Student: The target is a c-type cytochrome from Chengkuizengella, possibly just one domain: MSKMKKVFIIISLITIFTTACGDNNNVSEENQTSTAVDKNSPAYEIYQQNGCISCHGTDLEGKMGSLTNLQDVGARLNEDEIKNTLLNGKTGTVMPAYGESLSEEDIDTLTSWLSENQ

The starting binder is a nanobody: EVQLQASGGGFVQPGGSLRLSCAASGSISGLRSIGWFRQAPGKEREFVSAILLNESGASYYADSVKGRFTISRDNSKNTVYLQMNSLRAEDTATYYCAPMPYGLNRKGKDYWGQGTQVTVSS

Co-folded model of the target and the binder:
Amino acid sequence: MSKMKKVFIIISLITIFTTACGDNNNVSEENQTSTAVDKNSPAYEIYQQNGCISCHGTDLEGKMGSLTNLQDVGARLNEDEIKNTLLNGKTGTVMPAYGESLSEEDIDTLTSWLSENQ
Amino acid sequence: EVQLQASGGGFVQPGGSLRLSCAASGSISGLRSIGWFRQAPGKEREFVSAILLNESGASYYADSVKGRFTISRDNSKNTVYLQMNSLRAEDTATYYCAPMPYGLNRKGKDYWGQGTQVTVSS
Repeated sequence: MSKMKKVFIIISLITIFTTACGDNNNVSEENQTSTAVDKNSPAYEIYQQNGCISCHGTDLEGKMGSLTNLQDVGARLNEDEIKNTLLNGKTGTVMPAYGESLSEEDIDTLTSWLSENQ
Repeated sequence: EVQLQASGGGFVQPGGSLRLSCAASGSISGLRSIGWFRQAPGKEREFVSAILLNESGASYYADSVKGRFTISRDNSKNTVYLQMNSLRAEDTATYYCAPMPYGLNRKGKDYWGQGTQVTVSS
């Protein structure tokens, strides 16, 4: 008797979890999107420590309009263009030049990482 | 090395205004831009506004302050200003100014001065 009640409770918990599929669209989409970015990578550490988050966002979403969104930057720019933007900044904008403040290794790490964002 | 010092903070009620000043200790002729940043207790430092130091003088704003804050400069005084209008409680922070990209903590050491405190409370 008690084992059957425990089994029904476990089945009910599983059913509650699967029933939440209908309501998961709001929570799962937002939370899963926020967890999709690997915030433990060496590239993300460079990104965070150099304040890119202030303009480009914690999840690369852009905080100064769509032009600062980096979530698909690899689809718009090739590696050489990304590296050039990091080295020299973007003329006529406040995107800074990092060629003198970051090592070549750090710039290459950021470039490779950003280019993967399709 | 140019030192930038922020000043002009204070206490203000919601909807009020303040004007912050960023004074340079030396020539800014080699700098591309100057930015304003802020840090509230328990939060990361965030970008507020920036101005290019070229002839265009183009200015940029974080979405959270657009339409309320205005950045400007006075070339004769080697000074950049941040006019802050329609202030809200969420604008409460220590405000800093710095050249881009040095406006960000790169090595765990603060390259910023003491900053200036802005407190918006009813």

Where do they meet?

Tutor: Numbering each chain sequentially, the binder's framework F47 rests on target S54, C55 and M64, and Y60 on target M64, T93 and V94. CDR2 also covers target V94, while CDR3 reaches target P96. All structures and effects here are computed, with outcomes drawn from a model's rating of the predicted interface. Each candidate is compared with the reference, the best design so far.

Student: What about L52->M/Y102->G/L104->Y? L52 in CDR2 lies against target G92 and V94. In CDR3, L104 meets target G51 and Y102 has no stable contact.

Tutor: Predicted affinity is essentially unchanged, so the reference stays. M52 covers target T93 and V94, plausibly doing leucine's hydrophobic job, while G102 and Y104 make no lasting contact.

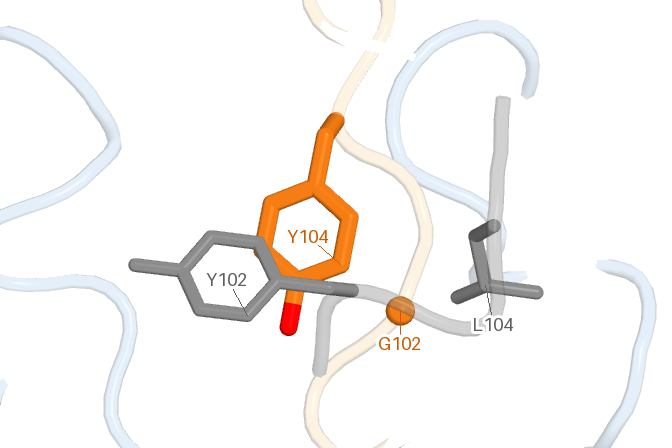
L104->Y and Y102->G, with no target residue near enough to draw; close-ups show old side chains gray, new ones orange and target residues blue. These views use one predicted model apiece and draw its polar contacts as dashes; the text goes by what most predictions agree on, which may be fewer bonds.

Student: And Y102->K/R106->W? Y102 is free, and R106 in CDR3 grazes target Q49 and N50.

Tutor: Predicted affinity increases, making this the reference. K102 only brushes target A97, and W106 target N50. The gain may be indirect: binder R32 now hydrogen-bonds to the target's M95 backbone, and F37 packs against target S54.

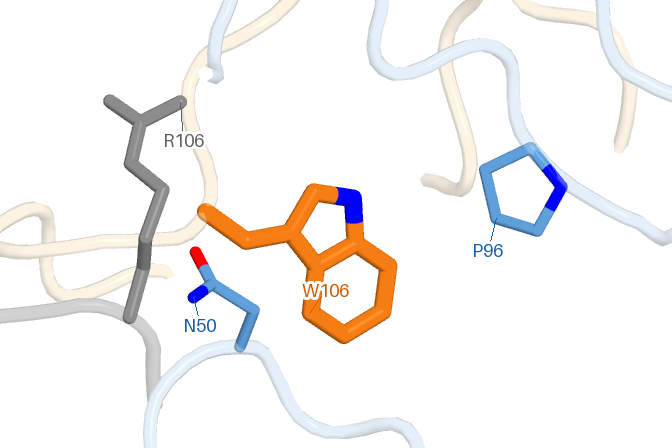
R106->W beside target N50 and P96.

Student: Then R32->Y/G103->E/W106->V? R32 in CDR1 has that backbone bond, G103 skims target A97 and S101, and W106 skims target N50.

Tutor: It is far less likely to bind, by the model, with no reliable pose. Losing arginine's bond or glycine's flexibility could each matter.

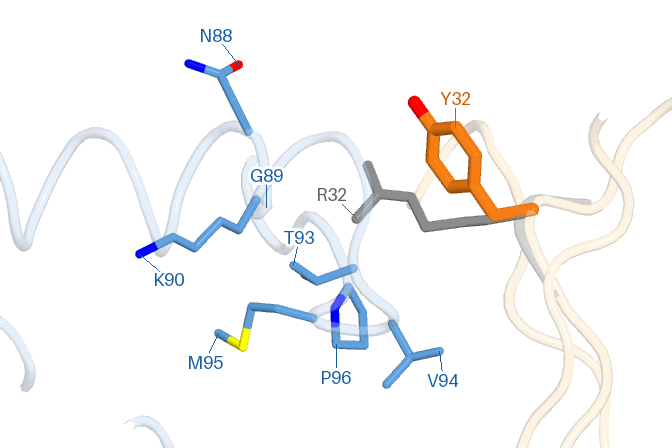
R32->Y on the reference pose, near target N88, T93 and M95.

Student: What of G30->S/S33->A in CDR1? G30 has no regular partner, and S33 lightly touches target V94.

Tutor: This is a poorer predicted binder. Both positions keep roughly their old contacts. Binder W106 gains target P96 and D63 loses target M64, which leaves the decline unexplained.

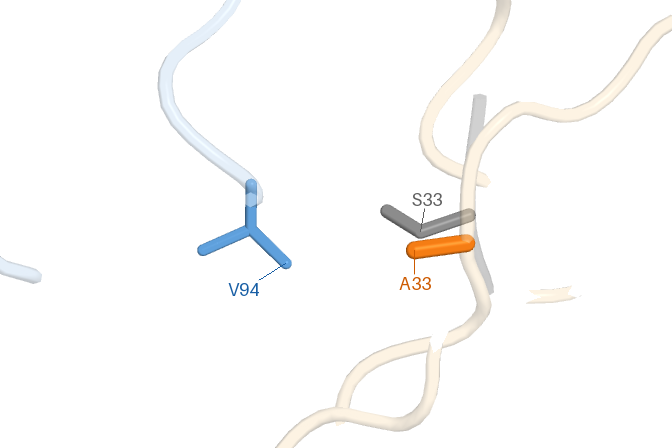
S33->A next to target V94.

Student: How about R32->L/K102->Y, replacing the bond to target M95 and a light touch on target A97?

Tutor: Predicted affinity decreases. Y102 still grazes target A97, but L32 merely brushes target T93. Leucine's side chain cannot donate a hydrogen bond, which may explain the loss.

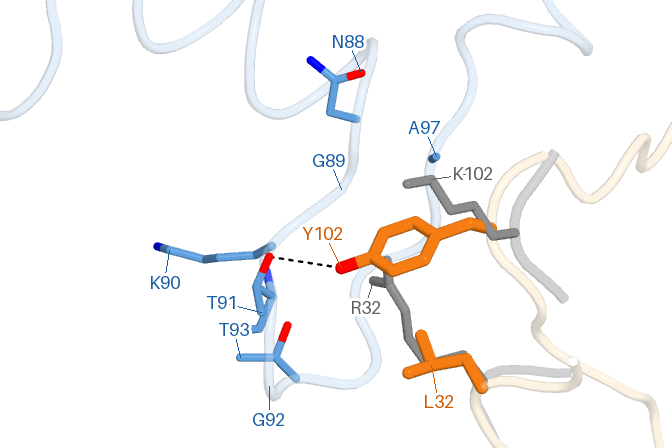
R32->L and K102->Y, with target K90, T93 and A97.

Student: And N105->D/K107->D in CDR3? N105 has no steady partner, and K107 just reaches target Q49.

Tutor: Predicted affinity falls sharply, and no convincing pose emerges. Two new negative charges may be unwelcome against an acidic target.

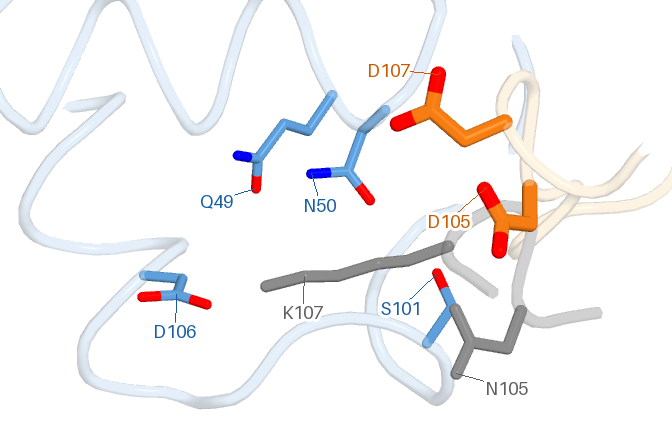
K107->D and N105->D on the reference pose, near target Q49, N50, S101 and D106.

Student: What about S33->A/L52->A/N105->M? S33 grazes target V94, L52 grazes target G92 through V94, and N105 is free.

Tutor: The result is a much poorer predicted binder, without a dependable pose. Shortening L52 might uncover target V94, though the substitutions cannot be separated.

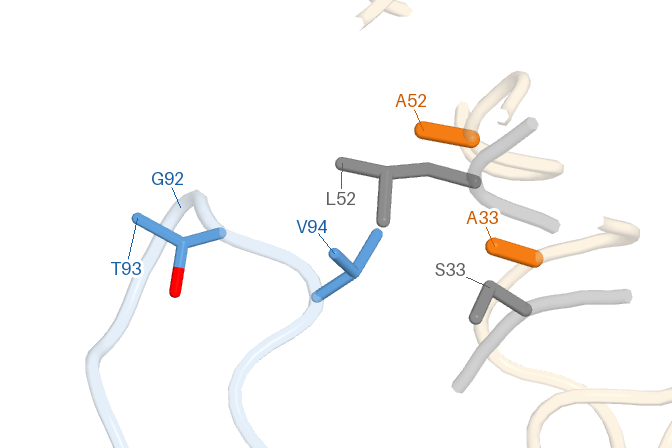
L52->A and S33->A by target G92, T93 and V94.

Student: And G30->S/S33->A/P101->N? Only S33 touches the target in this reference, lightly at V94.

Tutor: It is more likely to bind, by the model, and becomes the reference. A33 packs against target V94. Binder N101 and G103 form backbone hydrogen bonds with target A97, K102 makes a salt bridge to target E100, and R32 adds a bond to the target's T93 backbone. The CDR1 pair alone did worse, so P101->N makes the difference here. Replacing proline supplies a backbone NH and probably lets CDR3 settle against the target.

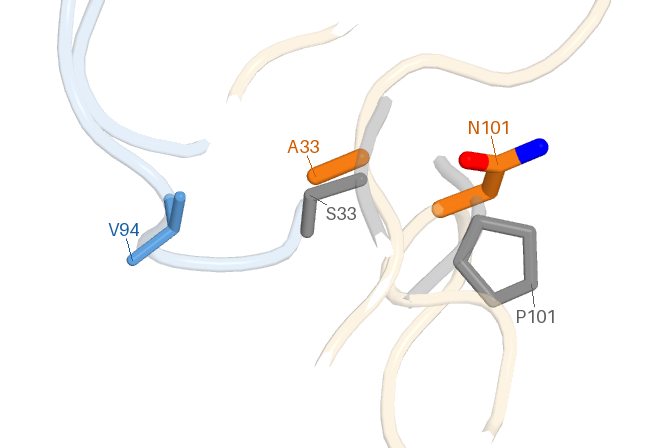
P101->N and S33->A, with target V94.

Student: What does L52->Y/M100->L do? L52 now covers target G92 through V94, and M100 in CDR3 also presses on target V94.

Tutor: Predicted affinity drops steeply. Y52 keeps target G92 and T93 but loses V94, and L100 only skims target V94 and P96. Both loosen the packing around that valine, the likely cause.

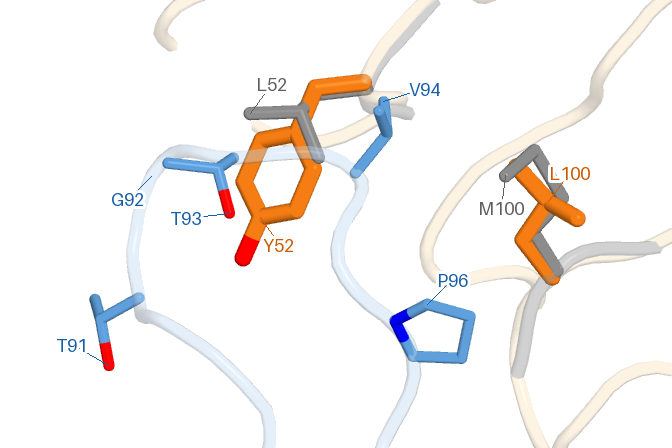
L52->Y and M100->L around target T93, V94 and P96.

Student: And R32->K/A33->L? R32 bonds to the backbone of target K90, T93 and M95, while A33 sits against target V94.

Tutor: This candidate is less likely to bind, by the model. K32 holds no stable contact, so charge alone seems unable to replace arginine's several donors. L33 reaches target V94 and P96, but may crowd binder L52 and M100, which both lose target V94.

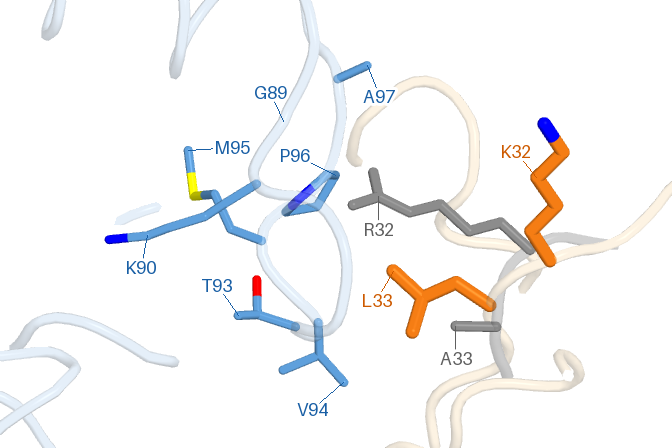
R32->K and A33->L, near target K90, V94 and P96.

Student: What about N101->F/L104->Y/K107->L? N101 bonds to target A97, L104 brushes target N50, G51, S54 and Y98, and K107 brushes target Q49.

Tutor: Predicted affinity decreases greatly, and the model cannot place the binder confidently. Two added rings may disturb the shape of CDR3.

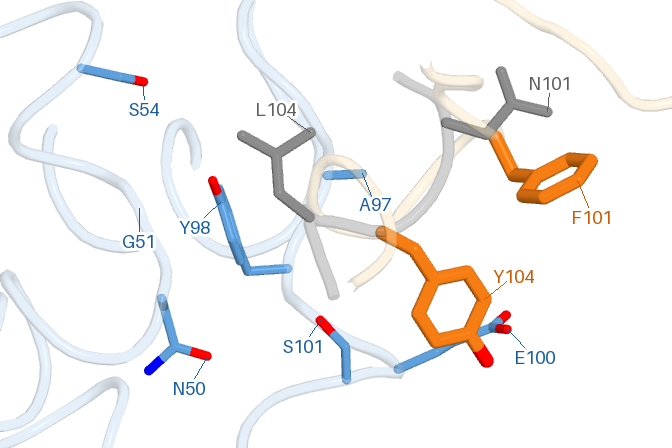
L104->Y and N101->F on the reference pose, near target G51, A97 and Y98.

Student: Then L52->R/N101->Y/K102->R? These residues engage target G92 through V94, A97 and E100, respectively.

Tutor: It is a far poorer predicted binder, with no trustworthy pose. Arginine at 52 puts charge against a hydrophobic patch, one possible cause among the three.

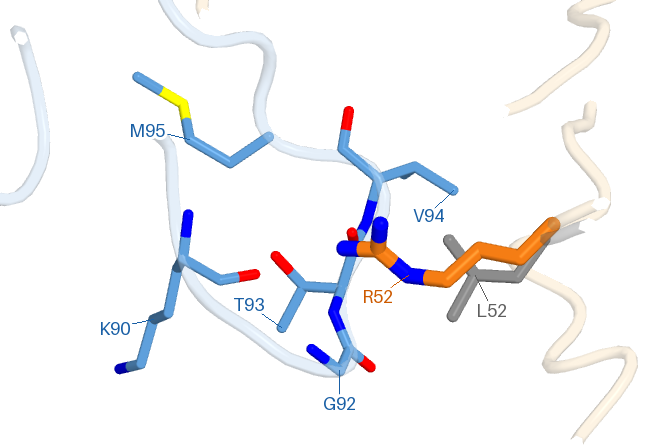
L52->R on the reference pose, facing target G92, T93 and V94.

Student: How does M100->W/L104->G fare? M100 leans on target V94, and L104 has its light contacts around target G51.

Tutor: The model finds it much less likely to bind and gives no firm pose. Tryptophan may be too bulky beside target V94, and glycine may slacken the loop.

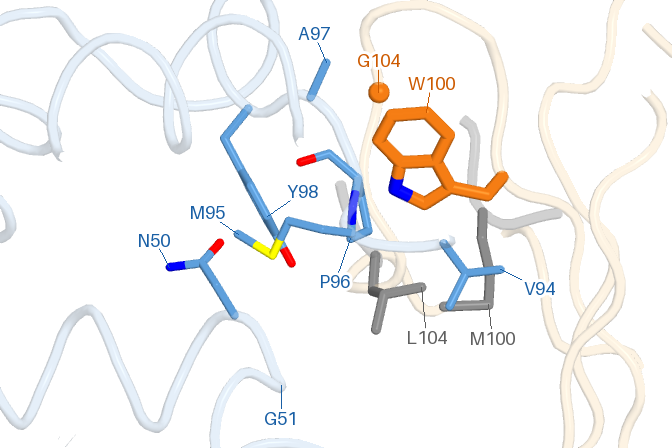
M100->W and L104->G on the reference pose, near target G51, V94 and P96.

Student: And R32->L/G103->S? R32 bonds to the target backbone around T93, and G103 to target A97.

Tutor: There is a large decrease in predicted affinity, and the pose is uncertain. Leucine cannot make arginine's bonds, and serine may hinder the loop's close approach.

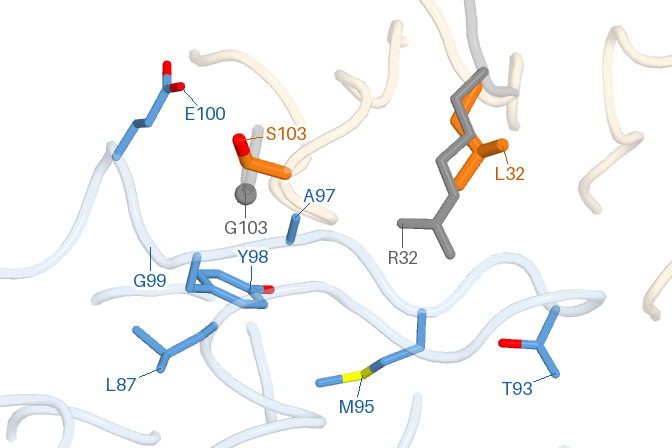
R32->L and G103->S on the reference pose, with target T93, M95 and A97.

Student: What of L52->Y/K102->N/L104->P? L52 covers target G92 through V94, K102 pairs with target E100, and L104 grazes the area around target G51.

Tutor: Predicted affinity goes down. P104 packs against target P96, but Y52 retains only target T93, and neutral N102 gives up the salt bridge. Those losses probably outweigh the new contacts.

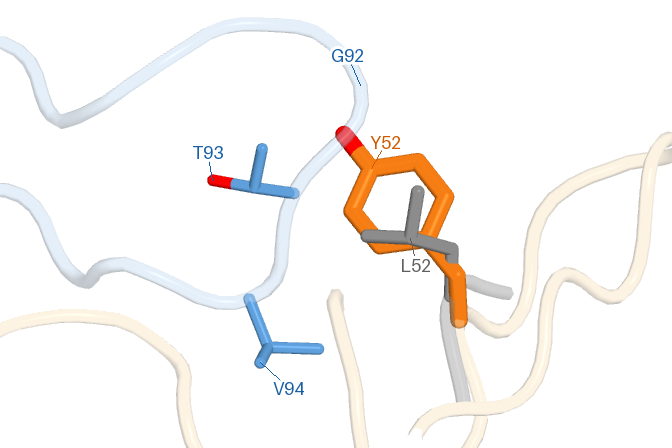
L52->Y alongside target G92, T93 and V94.

Student: And N105->Q/K107->R? N105 has no lasting contact, and K107 skims target Q49.

Tutor: This is a better predicted binder and the new reference. Q105 brushes target P96, A97, E100 and S101, while R107 has no steady partner. The pose shifts: binder R32 loses its backbone bonds, but E44 packs against target I53, and R45 and F47 bond through their backbones to target S54. The gain seems to come from this reseating, which neither substitution can claim alone.

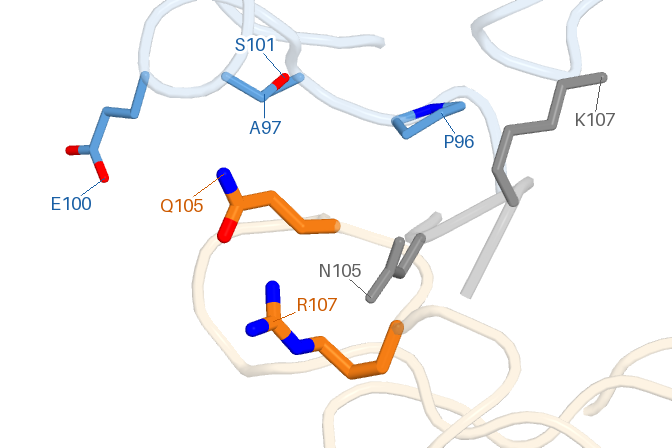
N105->Q and K107->R, with target P96, A97, E100 and S101.

Student: What about R32->H/K109->P? R32 now only grazes target T91 and G92, and K109 in CDR3 has no regular contact.

Tutor: Predicted affinity is much lower. Neither new residue holds the target, and binder L104 and W106 lose their bonds to the backbone of target A97 and V94. Proline may distort the base of CDR3.

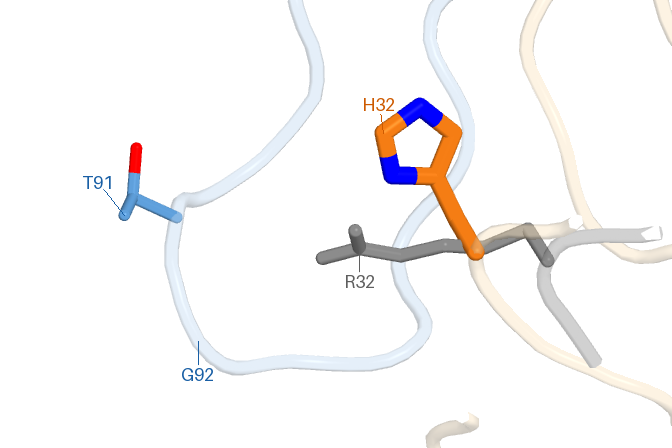
R32->H near target T91 and G92.

Student: And N54->S/K109->P? Neither N54 in CDR2 nor K109 steadily touches the target.

Tutor: By the model, it is far less likely to bind. The new residues stay out of contact, the pose moves, and the same two CDR3 bonds disappear. That repetition points to K109->P, though it never appears alone.

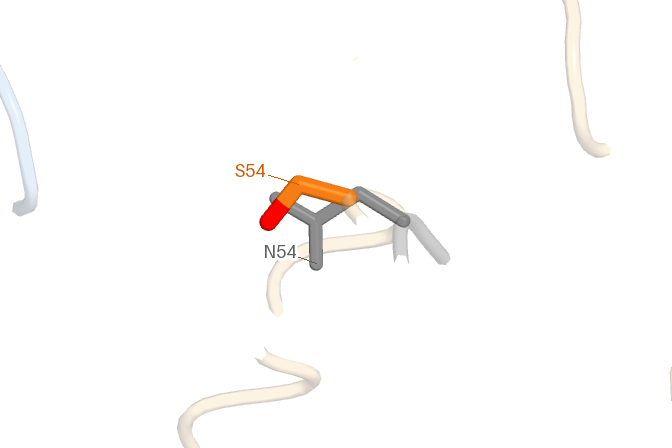
N54->S, with no target residue close enough to show.

Student: Which design is best overall?

Tutor: The one carrying G30->S/S33->A/P101->N/Y102->K/N105->Q/R106->W/K107->R. It is a far better predicted binder than the start, with a moderately confident interface: EVQLQASGGGFVQPGGSLRLSCAASGSISSLRAIGWFRQAPGKEREFVSAILLNESGASYYADSVKGRFTISRDNSKNTVYLQMNSLRAEDTATYYCAPMNKGLQWRGKDYWGQGTQVTVSS

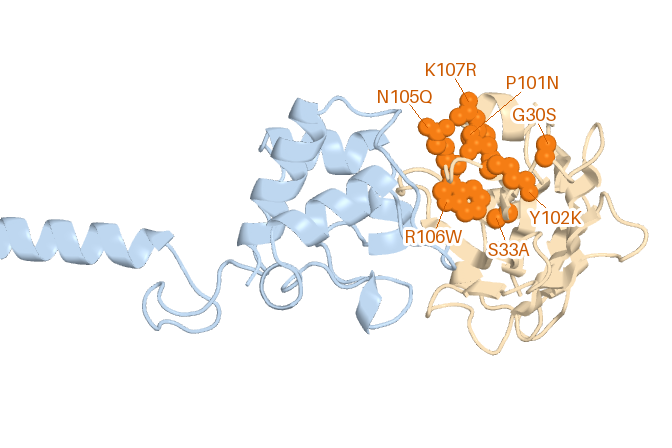
The final complex, target pale blue and binder pale orange, with side chains that differ from the start as orange spheres.

Student: So what does this target want from a binder?

Tutor: The predictions favor hydrophobic cover over target M64, V94 and P96, supplied by aromatic F47, Y60 and W106 and flexible M100. Polar framework residues, never varied here, hold the edge: E44 bonds to target Q48, E46 pairs with target K63, and D63 bonds to the target backbone nearby.

They also favor a CDR3 able to hydrogen-bond to the backbone of target V94 and A97, with asparagine at binder position 101, lysine at 102 and glycine at 103. Elsewhere on the binder, leucine or perhaps methionine suits 52, a small residue suits 33, and arginine suits 32, although its bonds depend on the pose.

Judging from combined substitutions, they disfavor aromatics at binder positions 52, 100 and 101, charge or truncation at 52, acidic residues at 105 and 107, and proline at 109.